A binder for this site on a bacterial plasmid stabilization system protein faced a mixed chemical problem. A strand offered backbone groups in need of hydrogen-bond partners, while the neighbouring helical surface set hydrophobic side chains among polar ones. Covering the greasy parts without stranding the polar groups was the task of a 116-residue nanobody.

Target sequence: MKIVQILQSRKFDKQYKKLPDDIKKAYQKQLGFLLSDSQHPSLNMKKLQGEDNIWECRINISYRFTFQFENNIIYLRSIGTHSILKFPLILS

Starting nanobody: QVQLVESGGGLVQPGGRLRLSCAASGFTVNPALMQWYRQSPGTERELVAAIGLGGSNTDYGDSVKGRFTISRDNAKTTVYLEMNSLKPEDTATYYCSAYALTKYYWGRGTQVTVSS

Here is the predicted structure of the unmutated complex.
Amino acid sequence: MKIVQILQSRKFDKQYKKLPDDIKKAYQKQLGFLLSDSQHPSLNMKKLQGEDNIWECRINISYRFTFQFENNIIYLRSIGTHSILKFPLILS
Amino acid sequence: QVQLVESGGGLVQPGGRLRLSCAASGFTVNPALMQWYRQSPGTERELVAAIGLGGSNTDYGDSVKGRFTISRDNAKTTVYLEMNSLKPEDTATYYCSAYALTKYYWGRGTQVTVSS
């Protein structure tokens, strides 16, 4: 996965700001893996069903983040607990 | 405080070479993505090259592929751009960029001029 740019939604920014500090640090580590080795097993990266180019990655047992990938650009969409990612279109 | 400082720009003839460096300081974590952008007067800023944290995830703008090489040294928090076979259309201000902690940081730029 070649990545030349990272963009993020306003929703992602709001969700990120509310995260505990240890989760912010864990997310940064996972983003680093995504950008260096998208096959890293700790990412547990999977495509969301029924969505073209939308992916979910694990931060830890409770937290996930989602992104869209197109034209070598990551568009960060949401970050939070499992229930937030289950309904990504509800949180705005 | 975060600082990105570019160096290595200058005047060179067509077909020449330059090596740009960007020294980063003040980051509490290694930036997840480091990039080189360029801009000529009257144009939009253009992505030249990007490199991920591990150093092997690289990509380039179409106009520079095969001529430019990006690399990084995480111990020095420094990114490099090796520029070969330079052309007049490569003339621009070159900016270093780093993405860390959901923010982009920018250097002041270094001028590269390719002219006879």

Residues were numbered sequentially along each chain, not by an antibody convention. Initially, the nanobody's CDR1, CDR2 and CDR3 loops all met the target, with help from framework Leu47. A script then made changes to the best design so far, called the working design. Every structure was a prediction, and every verdict on binding was inferred from those models rather than measured.

## Round 1: Thr102Ala

Thr102Ala, in CDR3, improved the modelled interface and entered the working design. Like threonine, alanine packed against target Tyr16 and hydrogen-bonded through its backbone to target Gln8, so the hydroxyl appeared dispensable. Elsewhere, binder Val29 and the Asn30 backbone engaged target Gln28, and binder Tyr99 gained a hydrogen bond to target Tyr27. The smaller side chain may have let the loops settle closer.

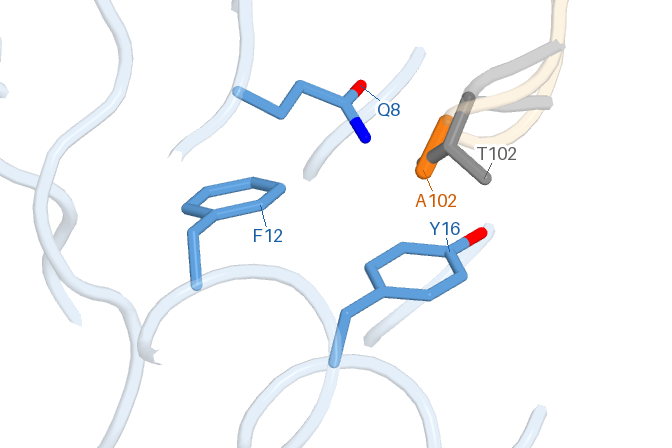
Thr102Ala with target Gln8, Phe12 and Tyr16, showing the old side chain in gray, the new one in orange and target residues in blue. Only one of the repeated predictions is pictured each time, with dashes for its possible hydrogen bonds; the description keeps to bonds found in a majority of the models.

## Round 2: Val29Ile + Asn57Ser + Tyr99Phe

Val29Ile + Asn57Ser + Tyr99Phe, one change in each CDR, underperformed in silico and was discarded. Ile29 still lay against target Gln28, and Ser57 preserved hydrogen bonds to the target's Met1 and Leu35 backbone but left its Lys2. Phe99, lacking a hydroxyl, no longer bonded to target Gln8 and Tyr27. Binder Asn30, Ala50 and Asp59 also lost contacts, and no single change could be blamed.

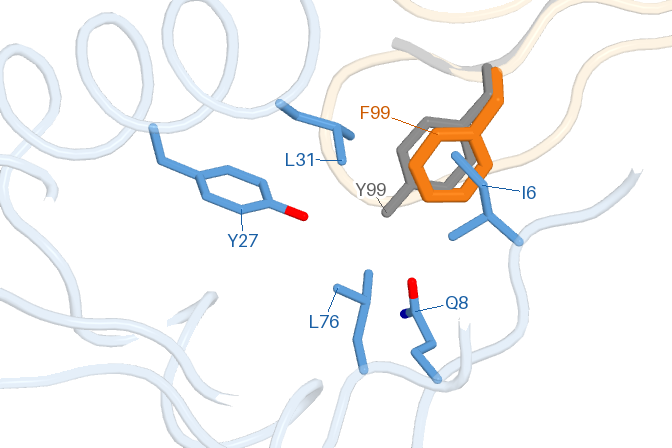
Tyr99Phe among target Ile6, Gln8, Tyr27, Leu31 and Leu76.

## Round 3: Leu33Ala

Predicted affinity fell with Leu33Ala in CDR1, so leucine stayed. It had rested on Gln5 and Ile6 of the target strand, whereas alanine only grazed Val4 and Ile6. Hydrogen bonds from binder Gln35 and Asn57 to the target backbone at Val4 and Met1 also disappeared, suggesting that leucine's bulk helped seat the surrounding interface.

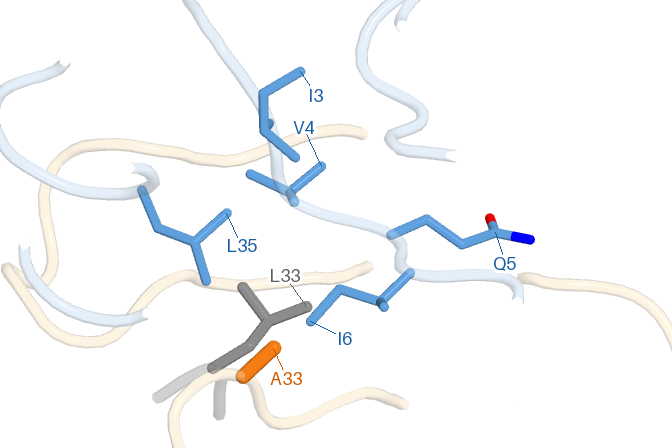
Leu33Ala beside target Val4, Gln5 and Ile6.

## Round 4: Ser56Thr

Ser56Thr left predicted affinity essentially unchanged and was not adopted. Neither residue at this CDR2 position kept a lasting contact with the target, so the added methyl group presumably had nothing to act on.

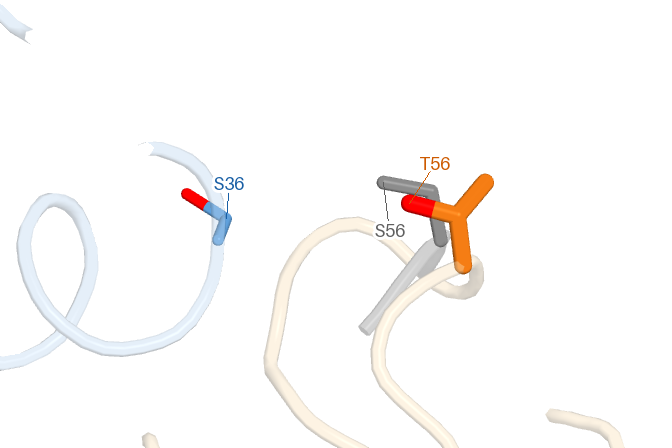
Ser56Thr shown with target Ser36.

## Round 5: Gly54Asn

With Gly54Asn, also in CDR2, the modelled interface held level, and the working design kept glycine. Asparagine packed against target Ser36, which glycine had merely brushed. Touching a small polar residue may have buried too little surface to matter.

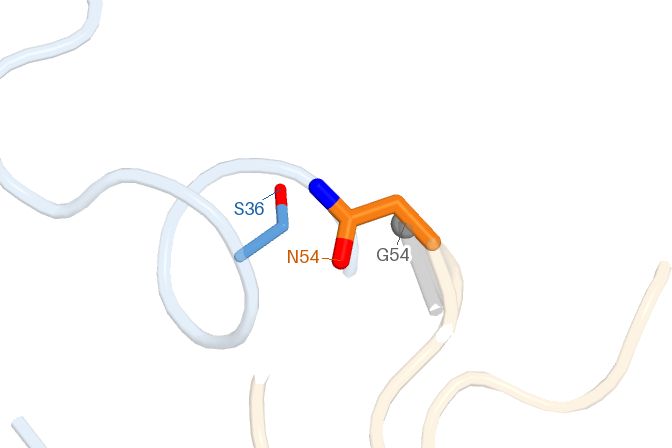
Gly54Asn next to target Ser36.

## Round 6: Ala100Thr

The modelled interface deteriorated with Ala100Thr in CDR3, and the change was dropped. Threonine formed a hydrogen bond to target Gln28, where alanine had made only glancing contact, so the contacts did not explain the loss. In general, a new hydrogen bond need not repay the cost of taking its partners out of water.

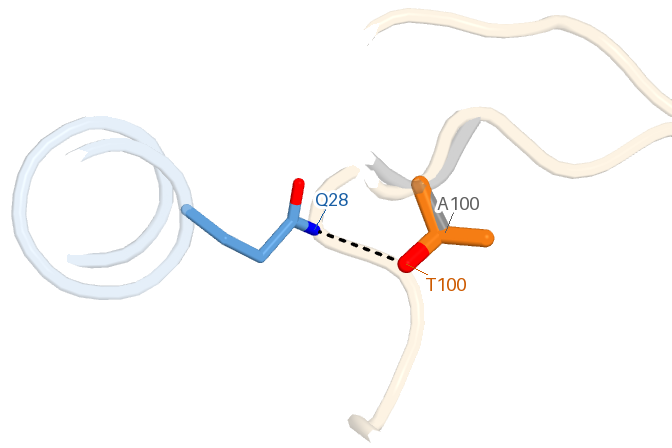
Ala100Thr beside target Gln28.

## Round 7: Ala32Leu + Tyr99His + Leu101Tyr

Ala32Leu + Tyr99His + Leu101Tyr sent predicted affinity sharply down and was rejected. In the working design, Ala32 of CDR1 and Tyr99 of CDR3 covered target Leu31, while Leu101 lay on target Gln28 and bonded through its backbone to that residue and target Tyr16. The variant could not be placed reliably on the target. Crowding by the enlarged side chains and poorer hydrophobic cover from histidine were both plausible, but inseparable.

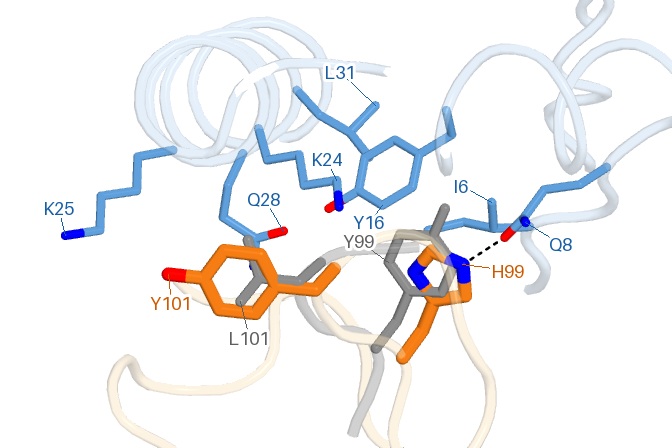
Tyr99His and Leu101Tyr with target residues including Ile6, Gln8, Tyr16, Gln28 and Leu31.

## Round 8: Pro31Thr

Pro31Thr underperformed by a wide margin in silico, so proline remained. This CDR1 residue had scarcely reached target Gln28, yet its replacement left no dependable binding arrangement. Direct contact could hardly account for that. Because proline restricts the backbone, it may have held the loop in a shape that presented its neighbours to the target.

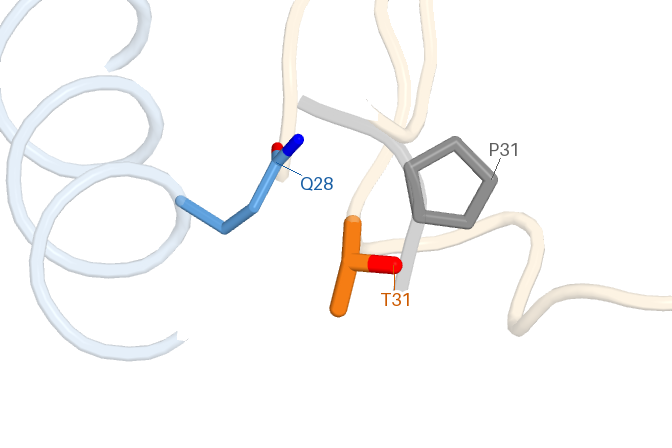
Pro31Thr near target Gln28.

## Round 9: Pro31Asn + Leu101Gln + Ala102Ile

Under Pro31Asn + Leu101Gln + Ala102Ile, predicted affinity fell, and the working design stood. Asn31 and Gln101 made no persistent target contact, although Ile102 retained alanine's interactions. The nanobody shifted: its Leu33, Tyr37 and Leu53 gained contacts with target Val4, Gln5 and Leu35, respectively, while its Val29 and Asn30 left target Gln28 and its Ala32 left target Leu31. Losing hold of that stretch of helix apparently outweighed the gains, whichever change caused it.

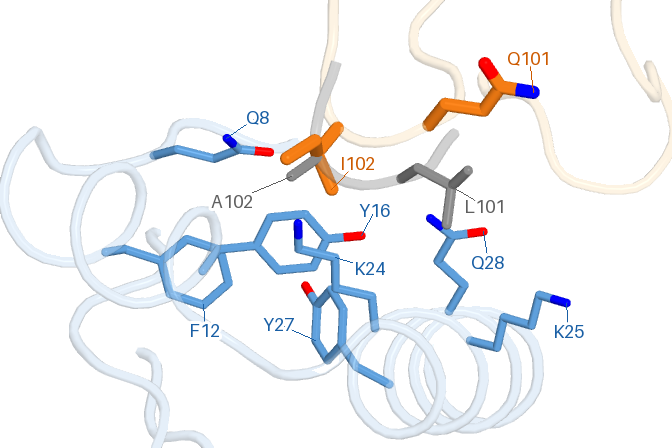
Ala102Ile and Leu101Gln with target residues including Gln8, Tyr16 and Gln28.

## Round 10: Leu33Ile

Leu33Ile underperformed the working design in silico and was set aside. Isoleucine kept the packing on target Gln5 and Ile6 and added Val4, so the contacts offered no clear reason. Together with the alanine result, this suggested a preference for leucine's particular shape, which provides bulk without branching next to the backbone.

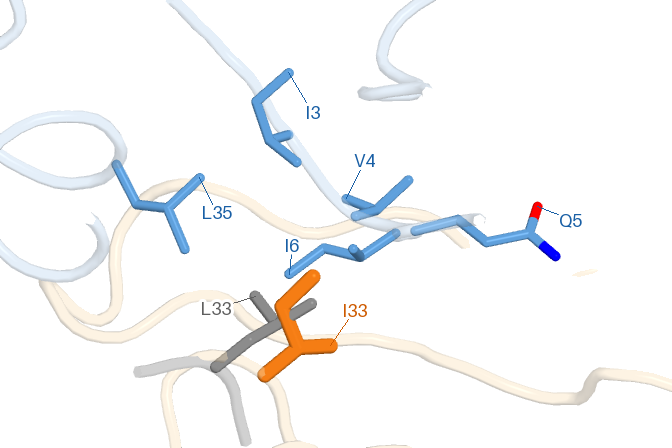
Leu33Ile alongside target Val4, Gln5, Ile6 and Leu35.

## Round 11: Gly52Ala

With Gly52Ala in CDR2, predicted affinity rose greatly, and the change joined Thr102Ala in the working design. Glycine had made no stable contact, whereas alanine's methyl group met target Leu35. The gain probably came from covering this hydrophobic side chain, perhaps aided by a less flexible backbone.

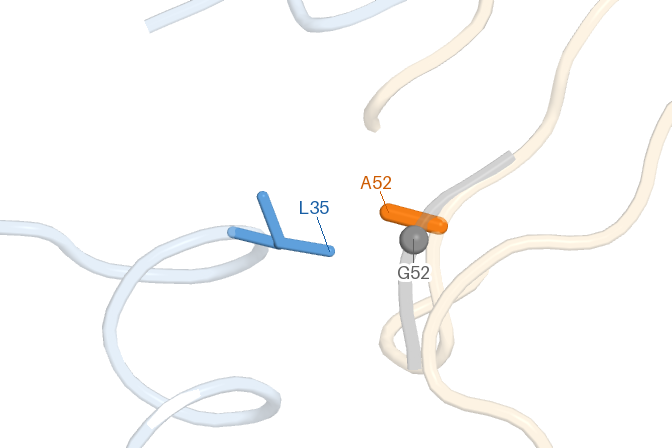
Gly52Ala beside target Leu35.

## Round 12: Ala102Pro

Ala102Pro caused the modelled interface to deteriorate severely and was not kept. Alanine had packed against target Tyr16 and made a backbone hydrogen bond to target Gln8, but the proline variant yielded no trustworthy complex. Proline lacks the amide hydrogen of threonine, alanine and isoleucine, all of which had supported that bond, so it may have broken the bond or distorted CDR3.

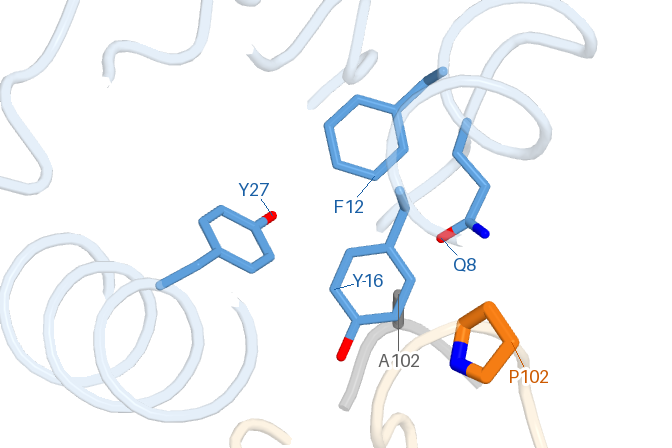
Ala102Pro with target Gln8, Phe12, Tyr16 and Tyr27.

## Round 13: Gly54Ala

Gly54Ala roughly matched the working design in silico and was not carried forward. Alanine, like glycine, only skimmed target Ser36. As with asparagine earlier, a side chain at this seemingly peripheral position made little difference.

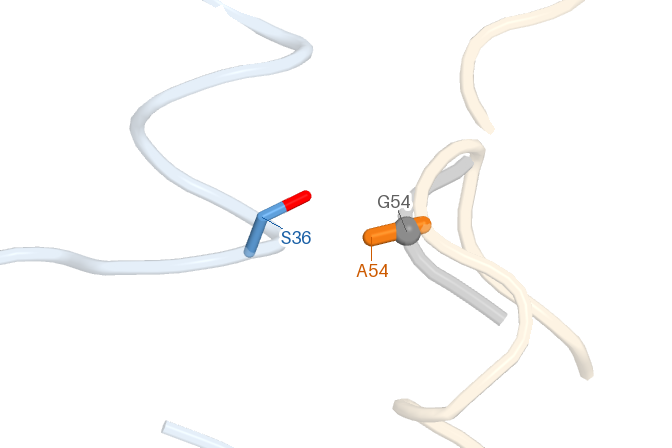
Gly54Ala near target Ser36.

## Round 14: Asn57Ile

Predicted affinity fell steeply with Asn57Ile in CDR2, and asparagine was retained. It had hydrogen-bonded to the backbone of target Met1 and Leu35, whereas the variant's position on the target was uncertain. Serine had also made those bonds, which an isoleucine side chain cannot. A branched hydrophobic group was plausibly ill suited to these polar surroundings.

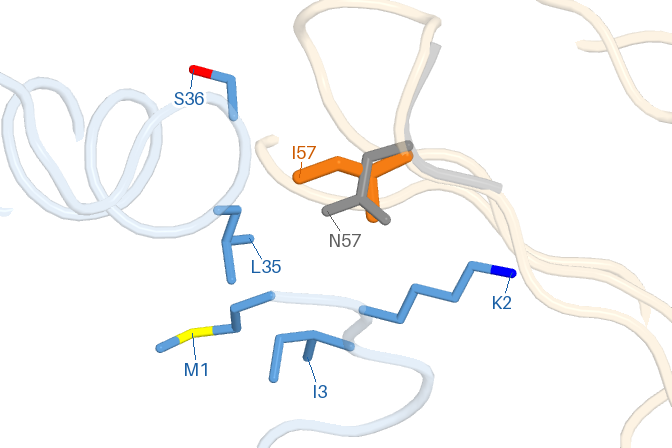
Asn57Ile, laid onto the earlier design's pose, with target Met1, Lys2, Ile3, Leu35 and Ser36.

## Round 15: Ala32Val + Ala52Ser + Tyr99Phe

Ala32Val + Ala52Ser + Tyr99Phe made the modelled interface deteriorate, and none of the changes was kept. Val32 extended its packing from target Leu31 to Gln28, Gly32 and Leu35, and binder Asp59 gained contact with target Lys2. However, Ser52 brought a polar group to target Leu35, and Phe99 again gave up the hydrogen bonds to target Gln8 and Tyr27. Either could have outweighed the added packing, though neither was tested alone.

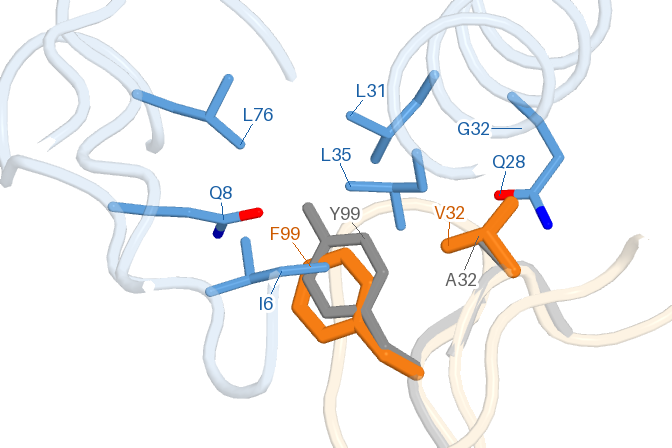
Tyr99Phe and Ala32Val with target residues including Ile6, Gln8, Leu31 and Leu35.

## Round 16: Asn30Ser + Ala32Val + Thr58Pro

Asn30Ser + Ala32Val + Thr58Pro outperformed the working design in silico and replaced it. In CDR1, Ser30 preserved the backbone hydrogen bond to target Gln28, and Val32 again spread across target Gln28, Leu31, Gly32 and Leu35. In CDR2, Pro58, like threonine, hardly met target Lys2. Binder Leu33 and Asp59 gained packing on target Leu35 and Lys2, respectively, while binder Asn57 lost its bonds to the target backbone. Fuller cover of the helix was a plausible cause, but valine's share could not be separated from the others.

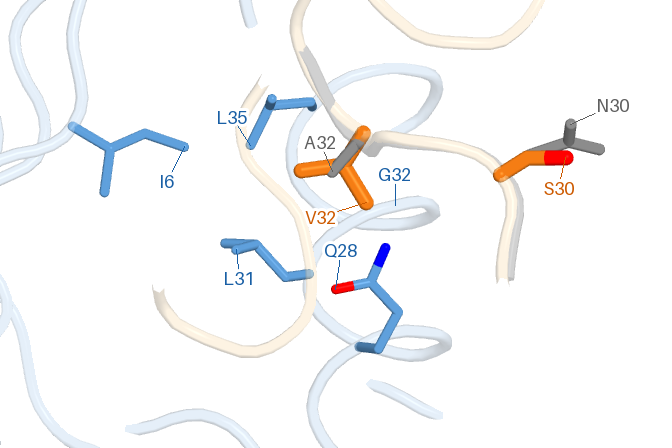
Ala32Val and Asn30Ser with target Ile6, Gln28, Leu31, Gly32 and Leu35.

## The resulting design and the preferences of the site

The best design overall carried Asn30Ser + Ala32Val + Gly52Ala + Thr58Pro + Thr102Ala. It far outperformed the starting nanobody in silico, and its interface was predicted with confidence.

Final sequence: QVQLVESGGGLVQPGGRLRLSCAASGFTVSPVLMQWYRQSPGTERELVAAIALGGSNPDYGDSVKGRFTISRDNAKTTVYLEMNSLKPEDTATYYCSAYALAKYYWGRGTQVTVSS

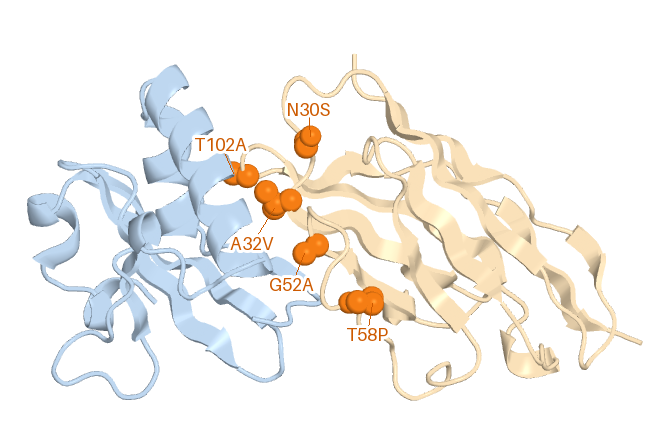
The whole final complex, with the target in pale blue, the binder in pale orange and side chains that differ from the start as orange spheres.

On the target helix around Leu31 and Leu35, the predictions favored compact hydrophobic side chains: most clearly alanine at binder position 52 and, less certainly, valine at 32. Along the target strand, they favored leucine at binder position 33 over alanine or isoleucine. Binder Leu47, Ala50 and Asp59 covered target Val4, and binder Gln35 and Tyr104 bonded to the strand backbone, although these positions were never varied.

In CDR3, the models favored Tyr99, whose ring covered target Ile6 and Leu31 and which hydrogen-bonded to target Gln8 and Tyr27, and Leu101 against target Gln28. Both were replaced only in combinations, which left that evidence indirect. Binder position 102 was best served by a small residue with its backbone free to bond to target Gln8.

The predictions argued against proline at binder position 102, threonine at 100 and removal of Pro31. They also disfavored isoleucine at 57, even though asparagine's hydrogen bonds there proved dispensable, and were indifferent to the changes tried at 54 and 56. Overall, they favored modest, close-fitting hydrophobic additions that left the loop shapes and the polar contacts around target Gln8 and Gln28 intact.